# The interface between a minibinder and a putative pre-16S rRNA nuclease

An arginine on one helix of the target, a putative pre-16S rRNA nuclease from Alphaproteobacteria, met the starting 94-residue minibinder through both a salt bridge and hydrogen bonds. All structures and binding effects described here were computed and await experimental confirmation.

Target sequence: MRQTLSPGDRVIGIDFGDRKIGLAISDGLRTVASPIETLVRGKRFADDVPRLREVFAERDVKAIVLGWPLQMDGTPGPRCQATIAFARNLRTLAGIDLPTLLWDERLTSSMVEKFLIGEMDMTRGKRRKIVDQMAAVVILQSALDAL

Starting binder: REYDLSDEEERIEAEKEVYKYVYDNADKLTDTKELTLFLNGAMASIDGIDDNEEVKEAFKEAVEKLVSVGEKGDAKHKKQAKMIKERYEKAENA

Co-folded model of the target and the binder:
């Protein structure tokens, strides 16, 4: 993955959830992750494709870091099945054939939760919005820092 | 653990890990919320499953197991299992 990227190429981070898809973007130097948006999923994969294509095209995305939501015991629960299906559908059904790295979320989830405990006086709606936006950023940032 | 899906062997291993887990654990899921989620994931995968024969076989085994468990479950899971079974058989015979 890393070896196929040129200077200025940007990487998108994805937190694929039941109802929402969190999106984050790297800078051109691939050192800092920042949020893009949280997409509310339609009923079918095809419903989400137009918006995903727009986001990828607007930012000239060349690679994907996709959260790999292993359960804390390291087993691939139902979120992993949904995630692997999403990755394959991007490639085979949406024609978005970009290098994709599955990135272990176990430590990143704990970090997001610790942040939220410190923000307990926030409204429930505001807190949920920040969690959604931060998850994708933390996933992408963790990968950028390790690479 | 991480997987680079650009590497065919890593992609196959990631897919097989998921489907083997489903196959090995589906019997524990009767009438659970987790079963609902696995059935949803199976439905989402049918049309786009990898051409690799090892992945296709692992997926087939996992789907058949999930359908079997769903057919023994509550009304919601029986309906999901029926839909997946019909959709998968149609895709396999096409």
């Amino acid at each position: 993955m890393r070896q196929t990227l040129s200077p200025g190429d940007r990487v998108i981070g994805i937190d694929f959830g039941d109802r929402k898809i969190g999106l984050a973007i790297s800078d051109g130097l691939r050192t800092v992750a920042s949020p893009i948006e949280t997409l509310v999923r339609g009923k079918r994969f095809a419903d989400d494709v137009p918006r995903l294509r727009e986001v990828f095209a607007e930012r000239d995305v060349k690679a994907i870091v996709l959260g790999w939501p292993l359960q804390m015991d390291g087993t691939p629960g139902p979120r992993c099945q949904a995630t692997i299906a999403f990755a394959r559908n991007l490639r085979t059904l949406a024609g978005i054939d970009l290098p994709t790295l599955l990135w272990d979320e176990r430590l990143t989830s704990s970090m997001v939760e610790k942040f939220l405990i410190g923000e307990m006086d926030m409204t429930r709606g505001k807190r949920r919005k920040i969690v959604d936006q931060m998850a994708a950023v933390v996933i992408l940032q963790s990968a950028l820092d390790a690479l | 653990r991480e997987y680079d899906l650009s590497d065919e062997e890593e992609r196959i291993e990631a897919e097989k890990e998921v489907y083997k887990y489903v196959y090995d654990n589906a019997d524990k899921l009767t009438d659970t919320k987790e079963l609902t989620l696995f059935l949803n994931g199976a439905m989402a995968s049918i049309d786009g499953i990898d051409d690799n024969e090892e992945v296709k076989e692992a997926f087939k085994e996992a789907v058949e197991k999930l359908v079997s468990v769903g057919e023994k479950g509550d009304a919601k899971h029986k309906k999901q299992a029926k839909m997946i079974k019909e959709r998968y058989e149609k895709a396999e015979n096409a």

That arginine, R88, engaged binder residues E15, Y19 and G48. The binder's N-terminal loop paired with the target strand from T100 to D104, while its first two helices reached the target's P76 and P78. Each variant was built on, and compared with, the best design so far, called the template.

## The N-terminal loop and the proline patch

For the D4->V + I49->Q variant, the interface was predicted to bind worse. Valine still touched the target's M1 but could not repeat the aspartate's hydrogen bond to its backbone. Binder Q49 only grazed target R88, as isoleucine had, and binder G48 lost its bond to that arginine.

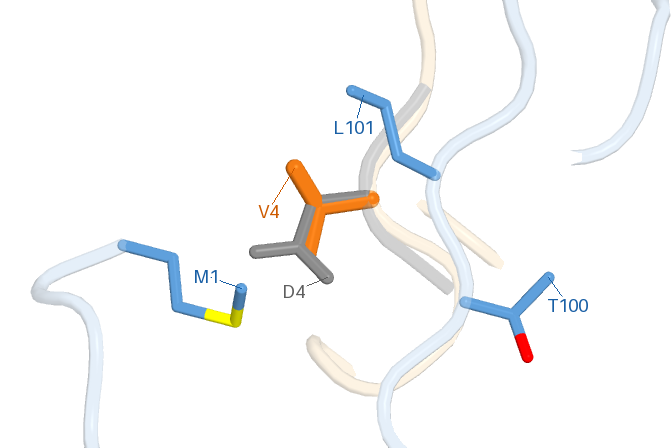
D4->V near target M1, T100 and L101, with the old side chain gray, the new one orange and target residues blue. Here and below, any dashes link polar atoms that lie close in one sampled model; the text counts only contacts that most of the models share.

Judged against the template, the modelled hold of E17->D + F38->I was about the same. In the binder's first helix, D17 still met target P76. In the second, the smaller I38 kept target P78 but lost G77 and Q81, perhaps offset by new contacts from binder V18 and Y21. The template was retained.

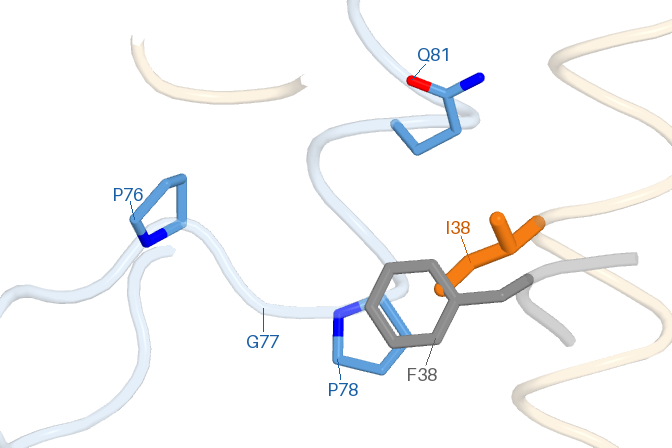
F38->I near target P76, G77, P78 and Q81.

Owing to E2->N + I49->E, the predicted complex strengthened, and this variant became the template. Binder N2 stayed against target W103 and added a hydrogen bond to the D104 backbone; a neutral amide may suit that acidic neighbor better than glutamate. Binder E49 only skirted target R88, R91 and T92, though its charge could have helped.

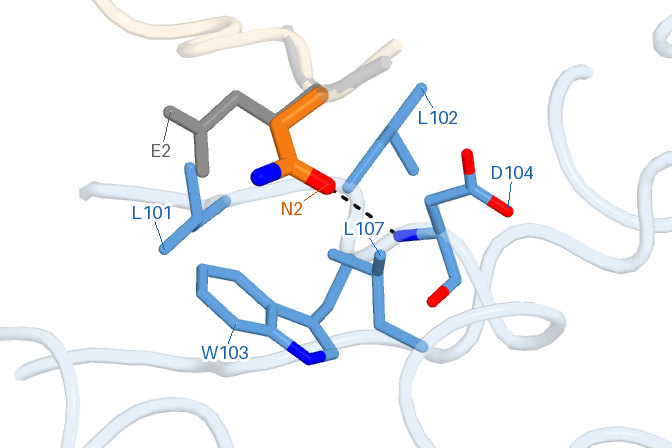
E2->N beside target L102, W103 and D104.

All told, L5->S + Y21->V was predicted to bind far more weakly, and no reliable binding arrangement emerged. Binder L5 had rested on target T100 and L102, while Y21 had covered T75 and P76 and hydrogen-bonded to Q71. Shrinking both plausibly removed two separate anchors.

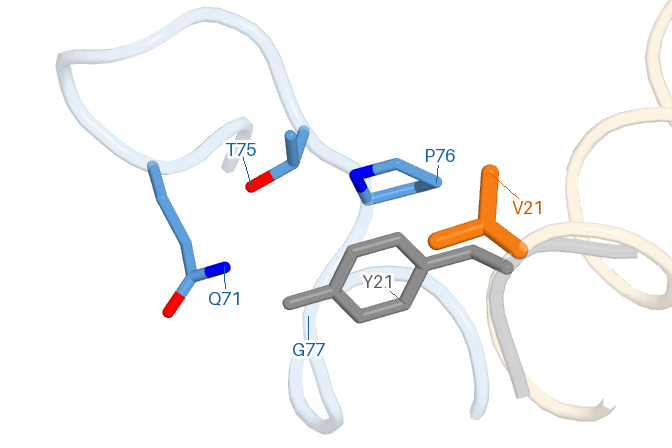
Y21->V, laid onto the earlier pose, near target Q71, T75, P76 and G77.

With N2->D + A42->L, computed binding was worse than the template's. Binder D2 kept the contacts with target W103 and D104 but put a negative charge near the latter, and binder R1 lost its backbone bond to D104. In the second helix, L42 reached target Q81 no better than alanine had.

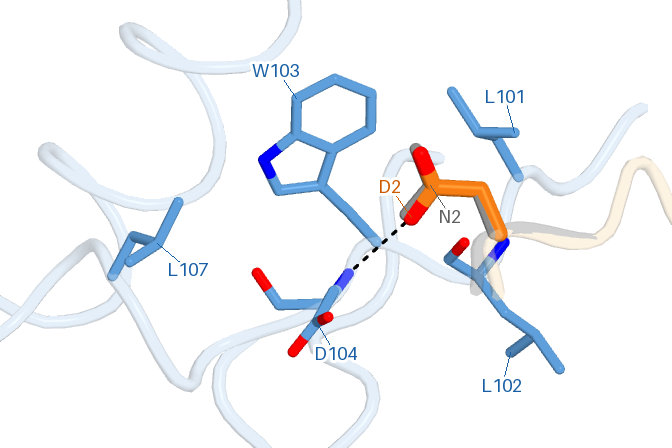
N2->D beside target L102, W103 and D104.

In the N2->E + E17->A variant, predicted recognition was far poorer. Restoring the binder's glutamate preserved contact with target W103, but the bonds from binder positions 1 and 2 to target D104 vanished. Binder A17 was also too short to do more than brush target P76.

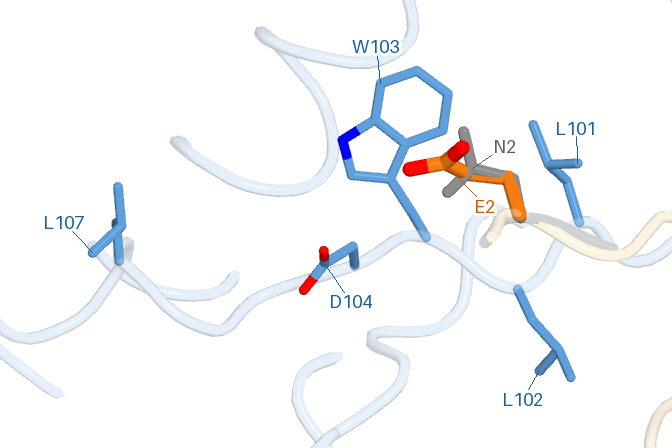
N2->E beside target L102, W103 and D104.

For Y21->W + S45->G, the interface was predicted to bind better, making this the new template. Binder W21 gave up the hydrogen bond to target Q71 but spread across T75, P76 and G77, a loop surface that may favor a broad ring. Binder G45 lost serine's side-chain bond to target R88 and kept the backbone one.

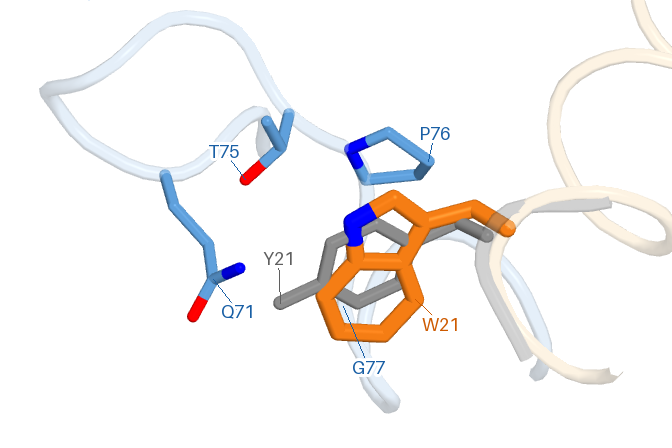
Y21->W near target Q71, T75, P76 and G77.

Against this template, the modelled hold of D4->E + S6->P was looser. The binder shifted: E4 met the target's R2 instead of M1, P6 moved from target P99 to T100 and L101, and N2 left target W103 and D104. Proline's constrained backbone may have disturbed the loop's alignment with the strand.

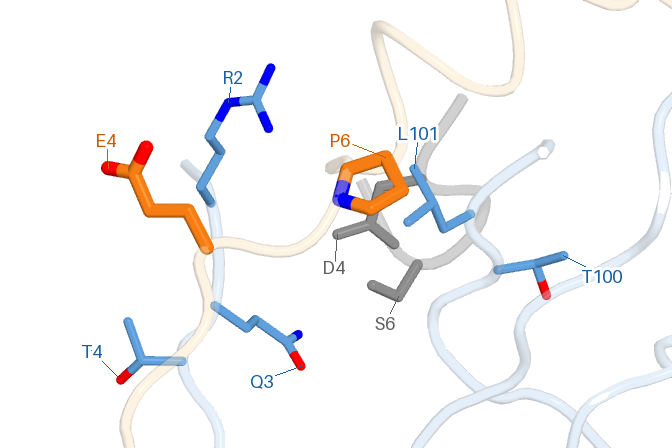
S6->P + D4->E near target R2, T100 and L101, with the old binder laid onto the new pose.

## The arginine-bearing helix and the adjoining strand

With E34->L + G48->A, the predicted complex weakened greatly. Binder position 34, previously without a steady contact, gained only a glancing one with target P78. Binder A48 pressed against target R88 where glycine had made a backbone hydrogen bond, suggesting that this loop needed glycine's small size or flexibility.

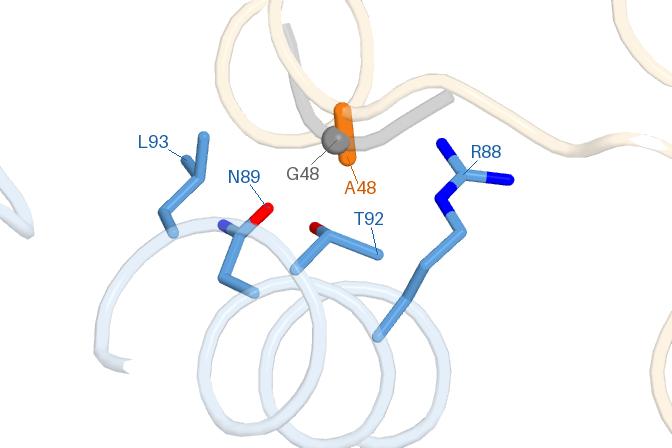
G48->A near target R88, N89, T92 and L93.

Overall, E15->Q + L37->I was expected to bind much more weakly. Binder Q15 still lay against target I84, but the neutral amide could not keep the salt bridge with R88. Binder I37 retained target P78, so the lost charge was the likelier cause, although it was not tested alone.

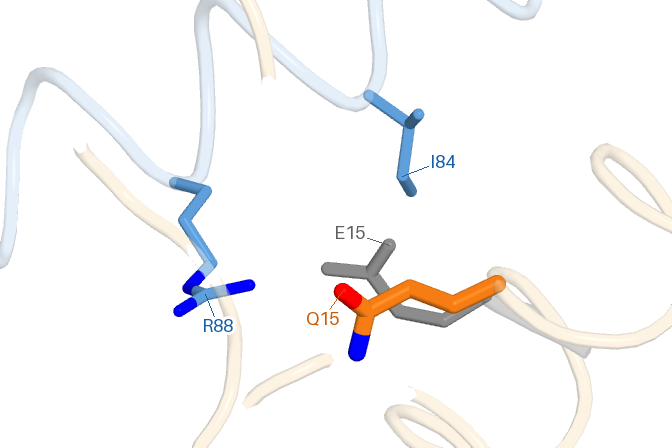
E15->Q beside target I84 and R88.

For L5->F + Y19->A, computed binding fell far below the template's. Binder F5 kept its contacts with target T100 and L102 and added I84 and A87. Binder A19, however, lost tyrosine's hydrogen bond to target R88 and made no steady contact. That loss, or crowding by the new ring, may have outweighed the additions.

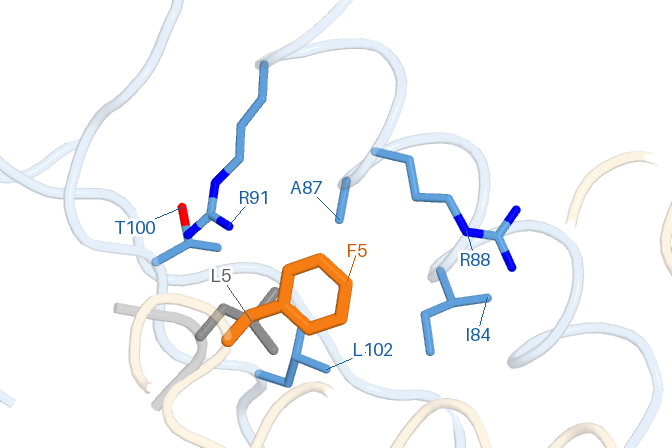
L5->F among target I84, A87, T100 and L102.

In the Y3->S + F38->L variant, predicted recognition was far poorer. The binder adopted a different pose, with L38 at target F115 instead of G77 and P78. Binder S3 lost tyrosine's contacts with target W68 and L102, including the backbone pairing. Since isoleucine had been tolerated at binder position 38, losing Y3 probably mattered more.

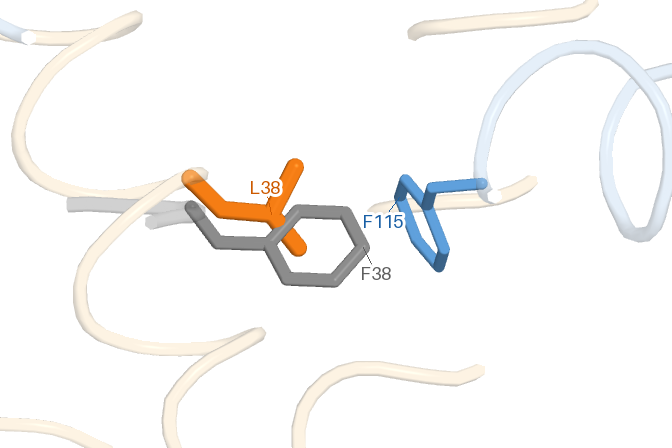
F38->L near target F115, with the old binder laid onto the new pose.

## The phenylalanine patch and the N-terminus

For A44->Y + E49->R, the interface was predicted to bind better, and this variant became the template. Binder Y44 kept the backbone bond to target N89 and extended its ring to F16, R41, F45, A85 and F86, a largely nonpolar surface that alanine had left unused. Binder R49 remained peripheral despite its reversed charge, so the tyrosine was the more plausible contributor.

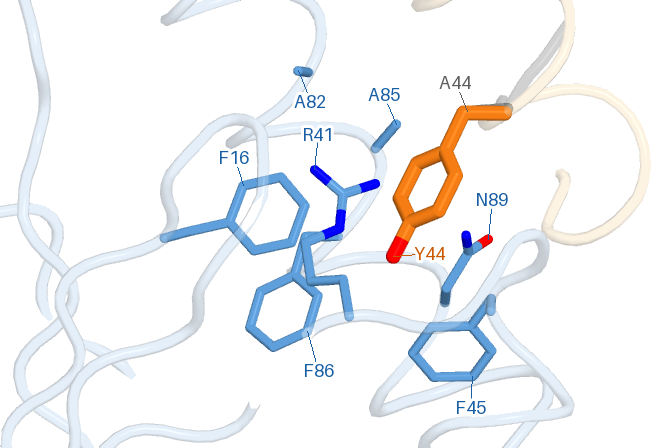
A44->Y among target F16, R41, F45, A85, F86 and N89.

Judged against that template, the modelled hold of N2->G + A42->T was looser. Without a side chain, binder G2 lost target W103 and the bond to D104. Binder T42 gained a hydrogen bond to target Q81, apparently too little to compensate.

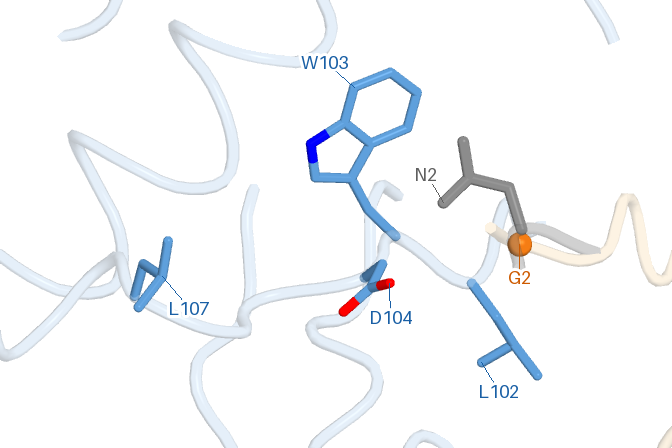
N2->G near target L102, W103 and D104.

Owing to N2->K + Y44->V, the predicted complex weakened. Binder K2 still met target W103 but lacked the bond to D104. Binder V44 kept target F16, A85 and N89 but fell short of R41, F45 and F86, consistent with this patch preferring a large ring.

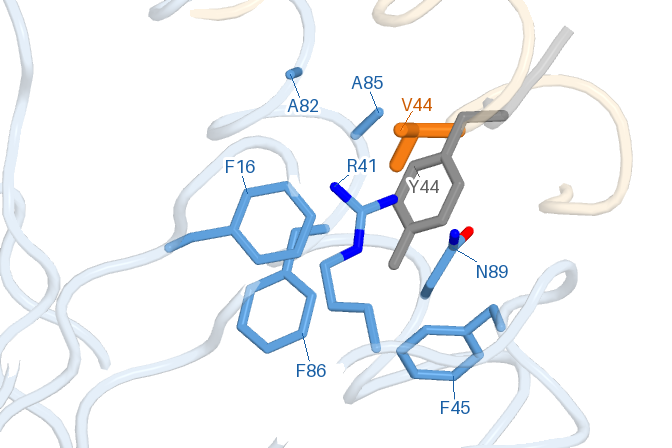
Y44->V among target F16, R41, F45, A85, F86 and N89.

## What the predictions favored

The best design carried E2->N + Y21->W + A44->Y + S45->G + I49->R. It was predicted to bind far better than the starting binder, with a confidently modelled interface.

Final binder: RNYDLSDEEERIEAEKEVYKWVYDNADKLTDTKELTLFLNGAMYGIDGRDDNEEVKEAFKEAVEKLVSVGEKGDAKHKKQAKMIKERYEKAENA

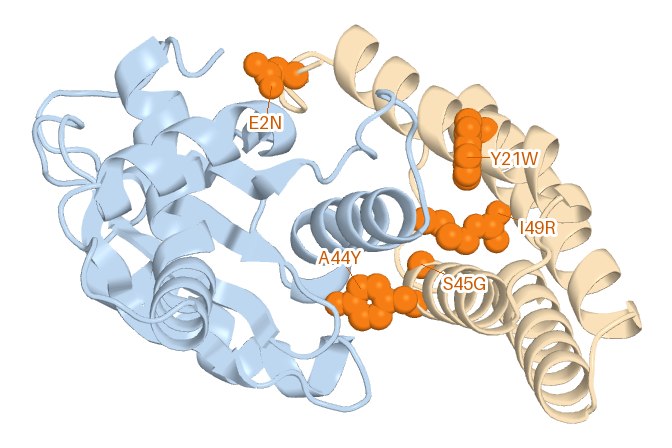
The final complex, with the target pale blue, the binder pale orange and side chains differing from the start as orange spheres.

Because every swap came with a partner, preferences at single positions remained inferences. Along the target strand, the predictions favored backbone pairing supported by binder Y3 and L5, with a short, neutral hydrogen-bonding residue, N2, beside target W103 and D104. Around target R88 they favored the binder's acidic E15, the hydroxyl of Y19, and glycine backbones at 45 and 48. Large aromatic side chains suited binder position 21, over the target's T75 to G77, and position 44, against its phenylalanines. Nonpolar residues at binder positions 37 and 38 covered target P78, while position 49 stayed marginal.

The models argued against shrinking the binder's anchors at 3, 5, 19, 21 and 44, neutralizing E15, enlarging G48, introducing proline at 6, or replacing N2 with a charged residue or glycine.